User: The target is a TerB family tellurite resistance protein from Bacteroidota.

Target sequence: MTHVEKPDIVFYQSLGELFYAIAASDKTVKAEEYEALLKMVLLEWKIYENIHEFYDEAAGYQMEFVFKWFDYEHMDAQDSFKNFCEYARKNSKLFTKNIIKLILKTTESIASAFASKNKSELIMLAQLQILFKELSSKNELF

Starting minibinder: MVEQLKRFYKFLKEKGRGVTEEDFKGVDEAIELLEKGKTVTVDLSKPTLFDLQMAVFFFYIERVNR

In silico complex, binder last:
């Protein structure tokens, strides 16, 4: 039996960091990748979270502006990805099946927004899928 | 840290969702405290826009300081 915890602001900050890492995996973030994130926040995250009463303006703001500021500051994509993975492993109960689906849909939209996925994006997406498989196995033991 | 906060807020002004005069009240106070070596705290229970902005900035600063 899985208990679903309400995400806090750090959860959405960590998601913004992940989405930045995917977009910046080949060193540059394109406008199309940022716009893919905004579209997902407005259309999918906002709707999903409203149904489950998780979402508020804080969540959207954190995802968007962590992404934008990290891009402006040229934060390292691999460090950002590593930081997300650390957070996810420490907070695995927050990563339910439905949340994982939404995260993967968002990363796919970002990775496909400008051009065909490149090698860096494919590797990072594969690593992300491995992480989520690990978390799903861990959560099933509860 | 003060210079990074000034750069962050200039960025928000340029790219943000309509930074208001009320937002600047908190930023000016935050800069003054930081220049004096004091702490700045945010209240996330009922966050103002300033609280949300500072939350992003502190998340970033934690990364820079790692």
């Amino acid at each position: 039996m899985t208990h679903v915890e309400k995400p806090d602001i750090v959860f959405y900050q960590s998601l913004g960091e992940l989405f930045y890492a995917i977009a910046a995996s080949d060193k540059t973030v394109k406008a199309e990748e940022y716009e893919a994130l905004l579209k997902m926040v407005l259309l999918e995250w906002k709707i999903y979270e409203n149904i489950h009463e998780f979402y508020d303006e804080a969540a959207g703001y954190q995802m968007e502006f962590v992404f934008k500021w990290f891009d402006y500051e040229h934060m390292d994509a691999q460090d950002s990805f590593k930081n997300f993975c650390e957070y996810a492993r420490k907070n695995s109960k927050l990563f339910t099946k439905n949340i994982i689906k939404l995260i993967l849909k968002t990363t796919e939209s970002i990775a496909s927004a400008f051009a065909s996925k490149n090698k860096s994006e494919l590797i990072m997406l594969a690593q992300l899928q491995i992480l989520f498989k690990e978390l799903s196995s861990k959560n099933e033991l509860f | 840290m003060v210079e990074q906060l000034k750069r962050f807020y200039k960025f928000l002004k340029e790219k943000g969702r309509g930074v208001t005069e009320e937002d600047f009240k908190g930023v000016d106070e935050a800069i003054e405290l930081l220049e004096k070596g004091k702490t700045v705290t945010v209240d996330l229970s009922k966050p103002t826009l300033f609280d949300l902005q500072m939350a992003v900035f502190f998340f970033y600063i934690e990364r820079v300081n790692r």

All structures and binding outcomes here are predictions, with no experimental measurements behind them.

The first variant makes two swaps in the binder, Phe8Val and Arg17Phe. Phe8, in helix 1, rests on target Trp69, and loop residue Arg17 forms a salt bridge with target Glu64. How does it stack up against the start?

Reply: Far behind in predicted binding, so the start remains the working design. Val8 still touches target Trp69, while Phe17 lies against target Tyr61, Phe65 and Lys68. Those contacts probably cannot offset the lost salt bridge, the smaller side chain at 8, or both.

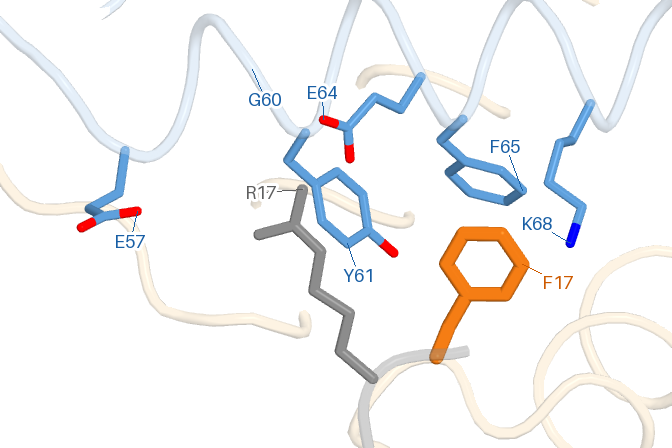
Arg17Phe, with the old side chain gray, the new one orange, and target residues including Tyr61, Glu64, Phe65 and Lys68 blue. Each close-up shows one of several predicted models, with close polar atoms joined by dashes; the description keeps to bonds found in a majority of the models.

User: Binder Gly26, in helix 2, has no steady target contact. Does Gly26Lys help or hurt?

Reply: It helps predicted binding and joins the working design. Lys26 makes no lasting contact either, so the interface offers no explanation. Replacing flexible glycine may steady the helix.

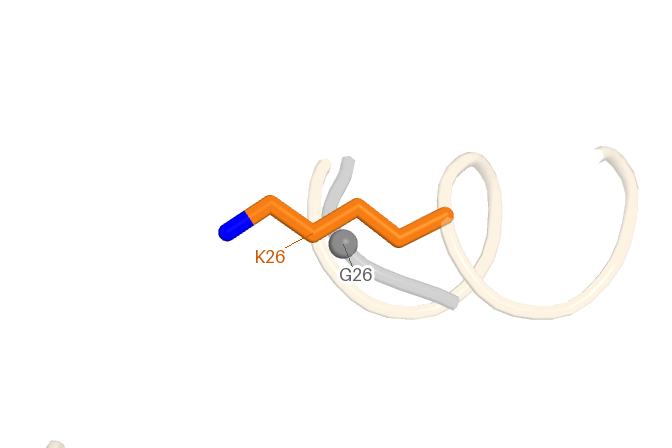
Gly26Lys, with no target residue near enough to draw.

User: In binder helix 3, Val56 touches target Phe65, Val66 and Trp69, and Phe59 nestles among target Gln13, Glu17, Val66 and Phe70. Will Val56Leu with Phe59Thr engage the target more strongly?

Reply: No, far less strongly, as modelled. Leu56 meets target Gln13, Phe65 and Val66, but Thr59 holds nothing steadily, and backbone hydrogen bonds to target Gln13 and Gln62 disappear. Losing the ring is a likely cause, though this pair does not isolate it.

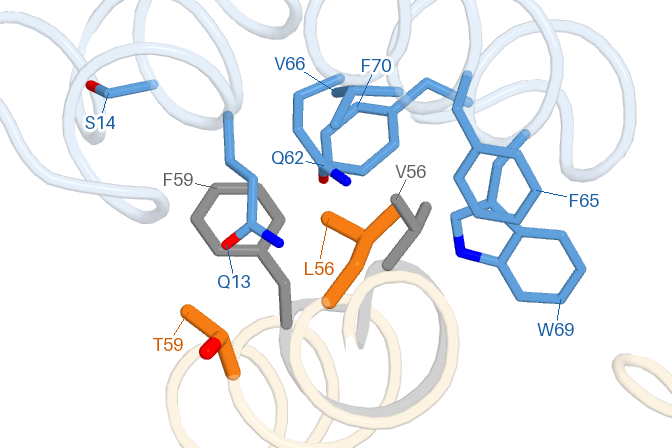
Val56Leu and Phe59Thr beside target Gln13, Phe65, Val66 and Phe70.

User: Binder Gln4, in helix 1, grazes target Trp69. Binder Arg63, in helix 3, salt-bridges target Glu17 and touches target Asn83. Gain, loss or no change from Gln4Tyr with Arg63Tyr?

Reply: A large predicted loss. Tyr4 finds no stable partner, and Tyr63 lies against target Met75, Asp79 and Asn83. Neutral tyrosine cannot replace the charge pair, which may explain the drop.

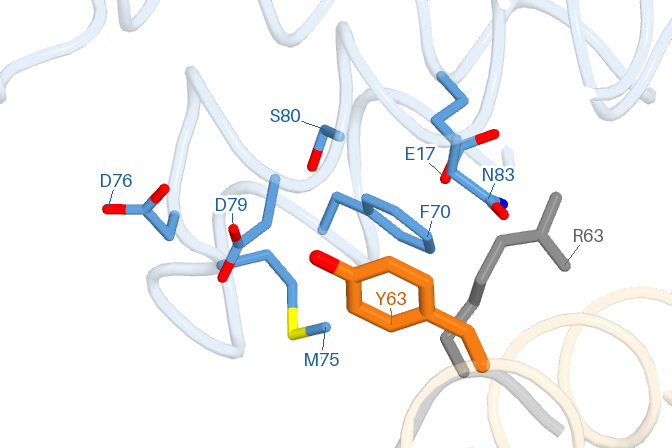
Arg63Tyr with target Glu17, Met75, Asp79 and Asn83.

User: Val56Lys changes the valine on target Phe65, Val66 and Trp69, and Arg63Thr replaces the arginine paired with target Glu17. Do they make a weaker binder?

Reply: Yes, it is predicted to be much weaker, with no reliable bound arrangement. Putting a charge on a hydrophobic patch while removing a salt bridge is plausibly costly.

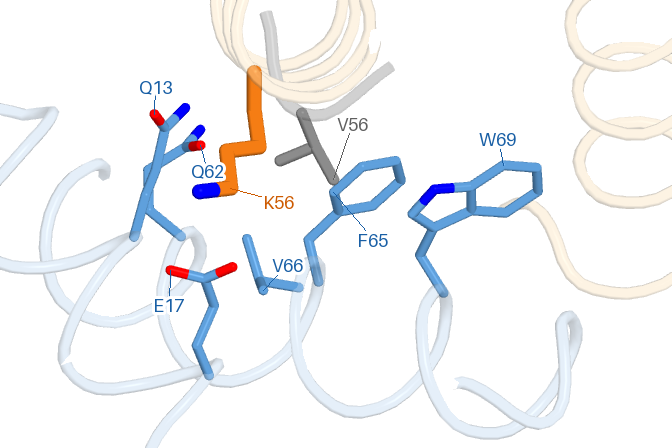
Val56Lys near target Phe65, Val66 and Trp69.

User: Phe59Asp replaces the ring lying against target Gln13, Glu17, Val66 and Phe70. Does it give the target a stronger partner?

Reply: No, a far weaker one is predicted. Asp59 makes no steady contact, and binder Ala55 loses its backbone hydrogen bond to target Gln13. A short acid probably leaves the ring's space empty and may repel target Glu17.

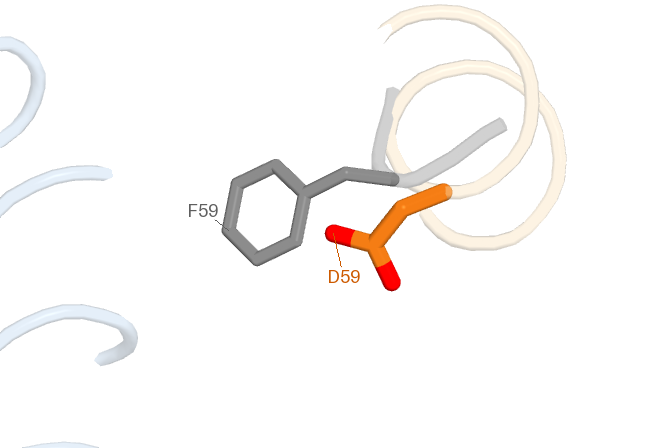
Phe59Asp, with the old binder overlaid on the new pose and no target residue near enough to draw.

User: Binder Arg7, in helix 1, salt-bridges target Glu73, and binder Phe59 covers target Val66 and Phe70. How does Arg7Phe with Phe59Asn compare with the working design?

Reply: Far behind in computed binding, and its placement on the target is uncertain. The lost charge pair and the small polar residue at 59 could both contribute.

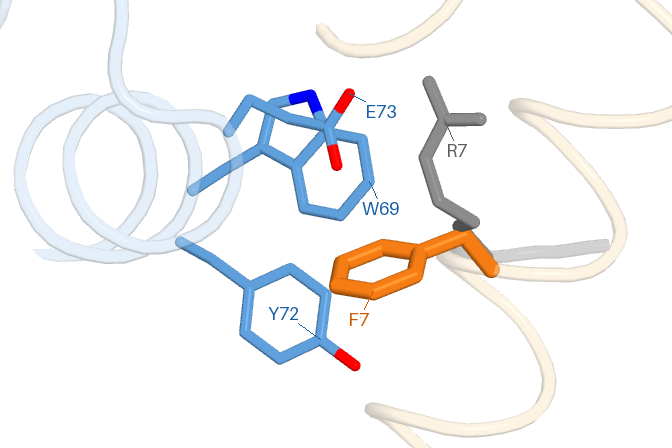
Arg7Phe, overlaid on the earlier design's pose, near target Trp69, Tyr72 and Glu73.

User: Binder Phe11, in helix 1, sits among target Phe65, Lys68, Trp69 and Tyr72. Binder Ala55, in helix 3, has a backbone hydrogen bond to target Gln13. Does Phe11Met with Ala55Leu help or hurt?

Reply: It hurts predicted binding badly. Leu55 keeps the hydrogen bond, but Met11 reaches only target Trp69 and Tyr72. A flexible chain may cover this patch less well than a flat ring, though added bulk at 55 could also matter.

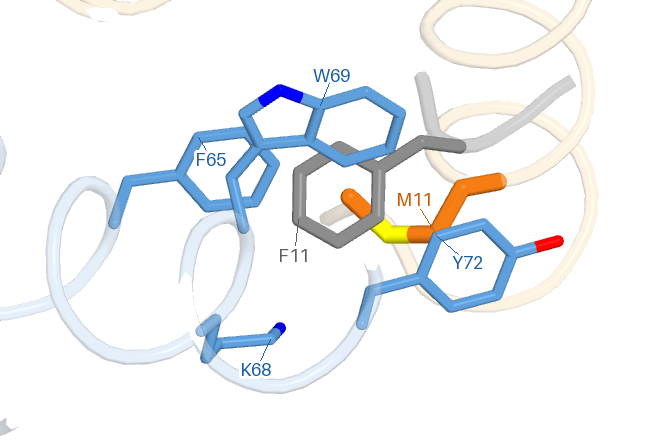
Phe11Met among target Phe65, Lys68, Trp69 and Tyr72.

User: Binder Phe11 and Val56 both touch target Phe65 and Trp69. Will Phe11Arg with Val56Ile make the binder hold on more strongly?

Reply: No, far less strongly in the prediction, which yields no dependable pose. Arginine may be a poor substitute for the hydrophobic ring, but the two effects cannot be separated here.

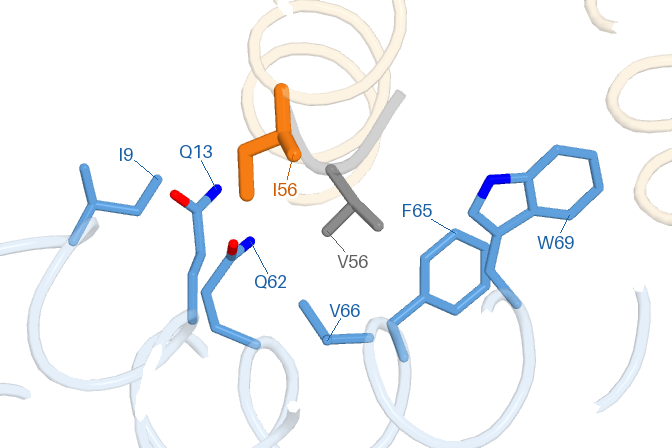
Val56Ile, overlaid on the earlier design's pose, near target Gln62, Phe65, Val66 and Trp69.

User: In binder helix 1, Phe8 contacts target Phe65 and Trp69, and Leu12 contacts target Phe65. Gain, loss or no change from Phe8Tyr with Leu12Val?

Reply: A predicted loss. Both positions keep their partners, although binder Val56 loses target Trp69. The contacts explain little, but the added hydroxyl may fit poorly, or valine may destabilize helix 1.

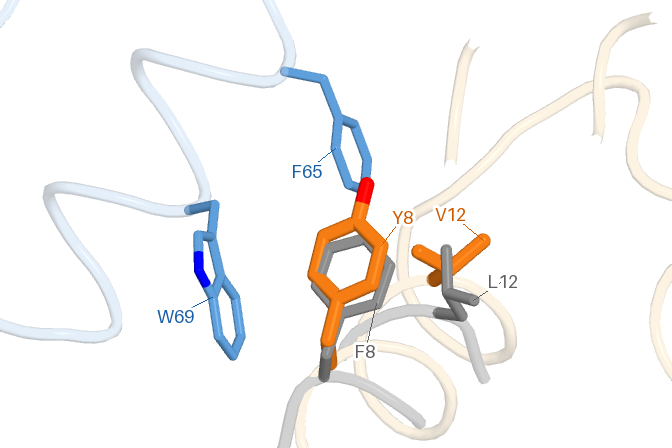
Phe8Tyr and Leu12Val beside target Phe65 and Trp69.

User: Does Phe59Thr alone, replacing the ring against target Gln13, Glu17, Val66 and Phe70, weaken the binder?

Reply: Yes, it is expected to bind much more weakly. Thr59 hydrogen-bonds to target Gln13, but the ring's packing is gone, and binder Tyr60 loses target Phe70. A polar bond apparently cannot replace that surface. Since this swap suffices for a large loss, its earlier pairing says little about Val56Leu.

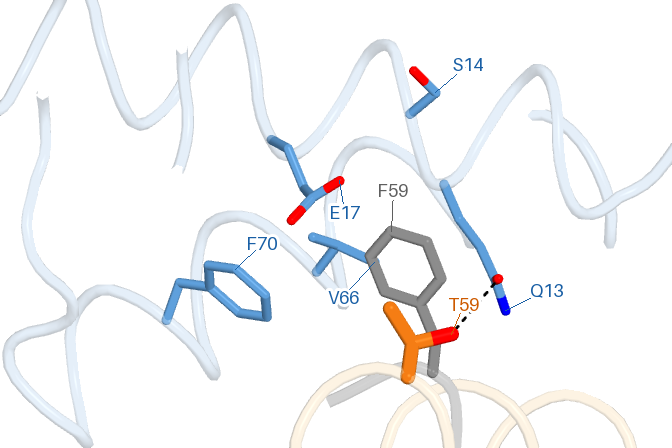
Phe59Thr with target Gln13, Glu17, Val66 and Phe70.

User: Binder Tyr60, in helix 3, lies against target Trp69, Phe70, Glu73 and Met75 and hydrogen-bonds to that glutamate. Binder Phe11 spans target Phe65, Lys68, Trp69 and Tyr72. Does Phe11Leu with Tyr60Met make a stronger partner?

Reply: No, a much weaker one, as computed. Met60 keeps the packing without the hydrogen bond, and Leu11 retains only target Trp69 and Tyr72. Either missing ring could be responsible.

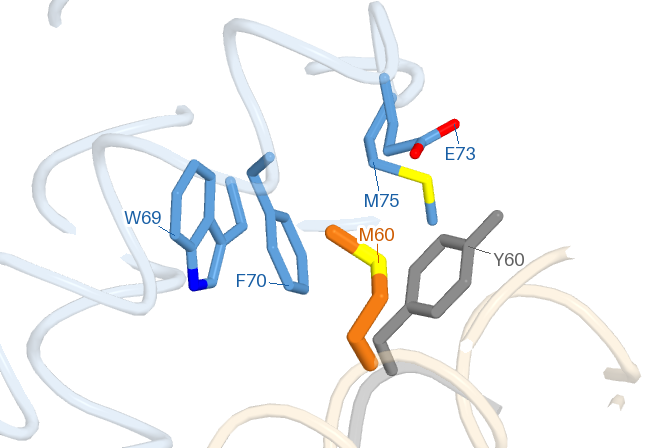
Tyr60Met beside target Trp69, Phe70, Glu73 and Met75.

User: Binder Lys46, in a loop, has no steady contact, while binder Leu49, in helix 3, leans on target Tyr61. How does Lys46Asn with Leu49Arg stack up?

Reply: Ahead in predicted binding, so both swaps enter the working design. Neither new residue touches the target consistently. Elsewhere, binder Arg7, Leu44 and Leu52 gain packing with target Trp69, Ile9 and Tyr61 respectively, while some other contacts with target Tyr61 and Phe65 lapse. The binder may settle differently, but the cause is unclear.

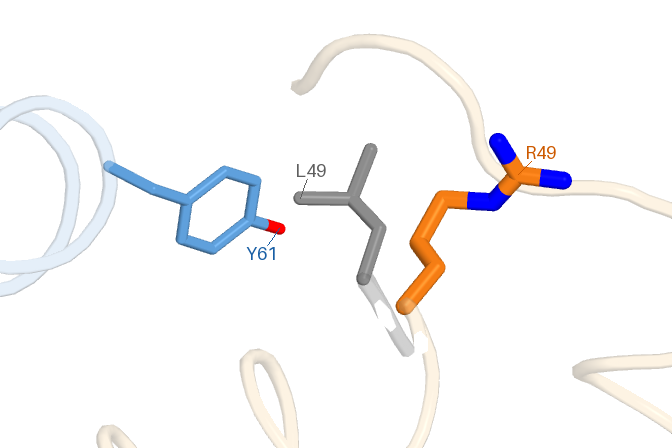
Leu49Arg near target Tyr61.

User: Binder Tyr60 hydrogen-bonds to target Glu73, and the binder's terminal Arg66 hydrogen-bonds to target Asn83 and salt-bridges target Glu86. Does Tyr60Met with Arg66Ser help or hurt?

Reply: It hurts modelled binding. Met60 preserves the packing, but Ser66 has no steady partner, so the missing polar bonds are the likely cost. The drop is milder than when Tyr60Met accompanies Phe11Leu, hinting that binder Phe11 matters there, although the backgrounds differ.

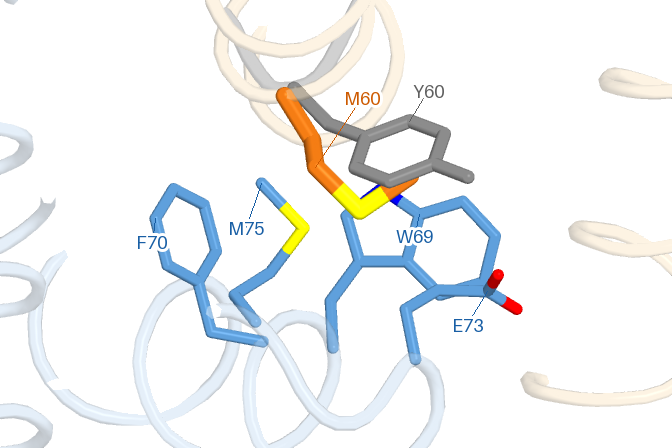
Tyr60Met among target Trp69, Phe70, Glu73 and Met75.

User: In binder helix 1, Phe11 now rests on target Lys68, Trp69 and Tyr72, while Lys15 only brushes target Lys68 and Tyr72. Gain, loss or no change from Phe11Ser with Lys15Leu?

Reply: A large computed loss. Ser11 touches target Trp69 and Tyr72, hydrogen-bonding to the latter, and Leu15 reaches target Phe65. These additions probably cannot make up for the ring's broad surface.

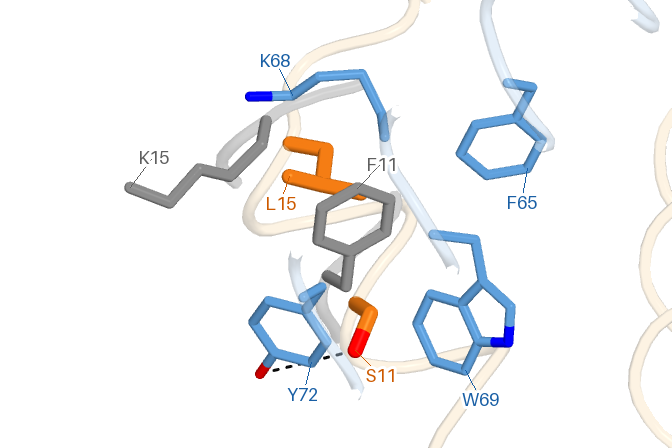
Phe11Ser and Lys15Leu with target Phe65, Lys68, Trp69 and Tyr72.

User: Binder Lys13, in helix 1, makes no lasting target contact. Does Lys13Glu give a weaker binder?

Reply: Yes, a weaker one is predicted. Glu13 has no steady partner either, and the mixed contact shifts elsewhere give no clear explanation. Reversing the charge may be unfavorable near a target face rich in glutamates.

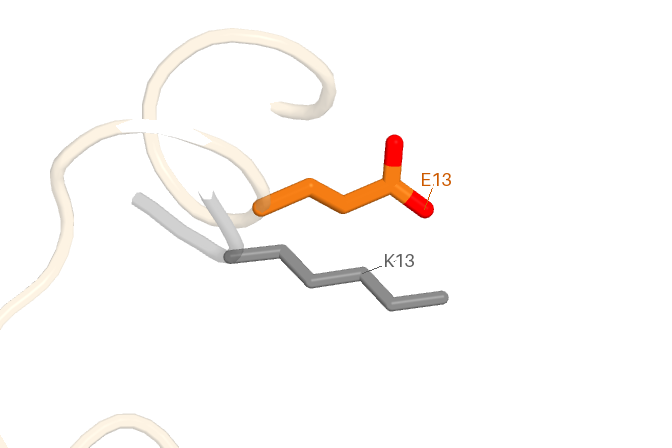
Lys13Glu, with no target residue close enough to show.

User: Binder Arg7 touches target Trp69 and pairs with target Glu73, and binder Phe59 sits against target Gln13, Glu17, Val66 and Phe70. Do Arg7Met and Phe59Met together weaken binding?

Reply: Yes, greatly, according to the prediction, and no trustworthy pose emerges. Methionine is hydrophobic but supplies neither a charge nor a ring, and either absence could matter.

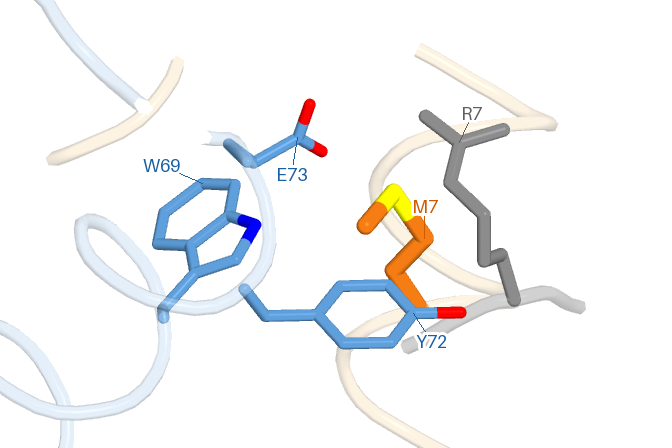
Arg7Met near target Trp69, Tyr72 and Glu73.

User: Binder Val19, in a loop, has no steady contact, and binder Val56 now touches target Tyr61, Gln62, Phe65 and Val66. Does Val19Met with Val56Ile give the target a stronger partner?

Reply: Yes, a stronger one is predicted, and the working design takes both swaps. Ile56 fits against target Gln62, Phe65 and Val66. Met19 skims target Tyr61, which gains hydrogen bonds with binder Arg17 and Gln53 and packing with binder Arg49. Isoleucine may fill the hydrophobic patch better, or methionine may reposition the loop. This also suggests that Phe11Arg is the main problem in the earlier Val56Ile variant.

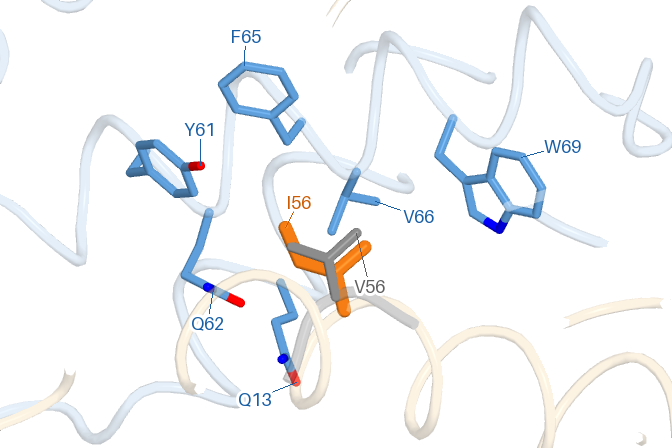
Val56Ile beside target Tyr61, Gln62, Phe65 and Val66.

User: Binder Phe11 contacts target Phe65, Lys68, Trp69 and Tyr72, and binder Tyr60 contacts target Trp69, Phe70, Glu73 and Met75. How does Phe11Trp with Tyr60Glu stack up?

Reply: Far behind in predicted binding, with no well-defined placement on the target. Tryptophan may be too bulky, and Glu60 would bring a negative charge beside target Glu73 and its hydrophobic neighbors.

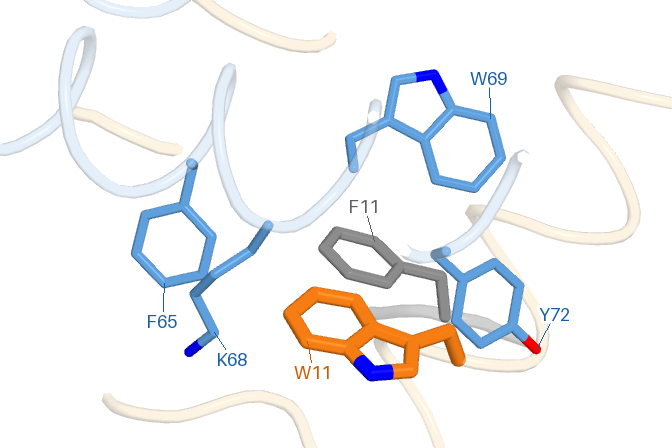
Phe11Trp, overlaid on the earlier design's pose, with target Phe65, Lys68, Trp69 and Tyr72.

User: Which design comes out best overall?

Reply: The one carrying Val19Met, Gly26Lys, Lys46Asn, Leu49Arg and Val56Ile. It is predicted to bind far better than the start, with a confidently modelled interface.

Final sequence: MVEQLKRFYKFLKEKGRGMTEEDFKKVDEAIELLEKGKTVTVDLSNPTRFDLQMAIFFFYIERVNR

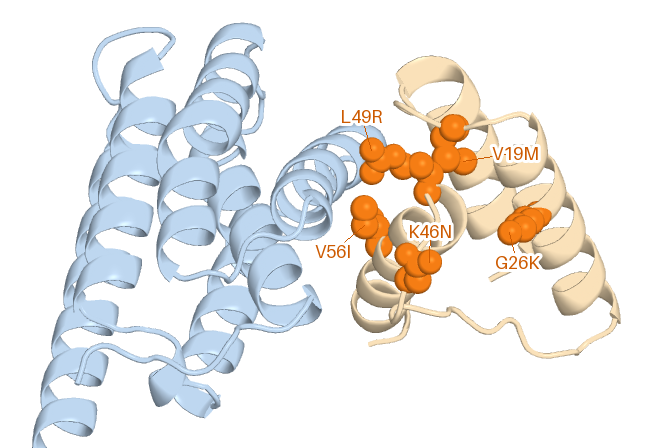
The final complex, with the target pale blue, the binder pale orange and side chains that differ from the start as orange spheres.

User: What does this target want from a binder?

Reply: The predictions favor hydrophobic side chains from binder helices 1 and 3 covering target Phe65, Val66, Trp69 and Phe70. The clearest case is binder Phe59, where single swaps to threonine or aspartate cost heavily. Binder Phe8, Phe11 and Tyr60 also look worth keeping aromatic and unchanged, though that evidence comes from paired swaps. Binder position 56 suits a branched hydrophobic residue, isoleucine in the best design.

Around this core, the predictions favor keeping binder Arg7, Arg17 and Arg63 opposite target Glu73, Glu64 and Glu17 respectively, and the hydroxyl of binder Tyr60 available to target Glu73. They disfavor shrinking the rings, placing charges in the hydrophobic patch and making binder position 13 acidic. Room for predicted gains seems to lie mostly outside the core, as with replacing the glycine in helix 2.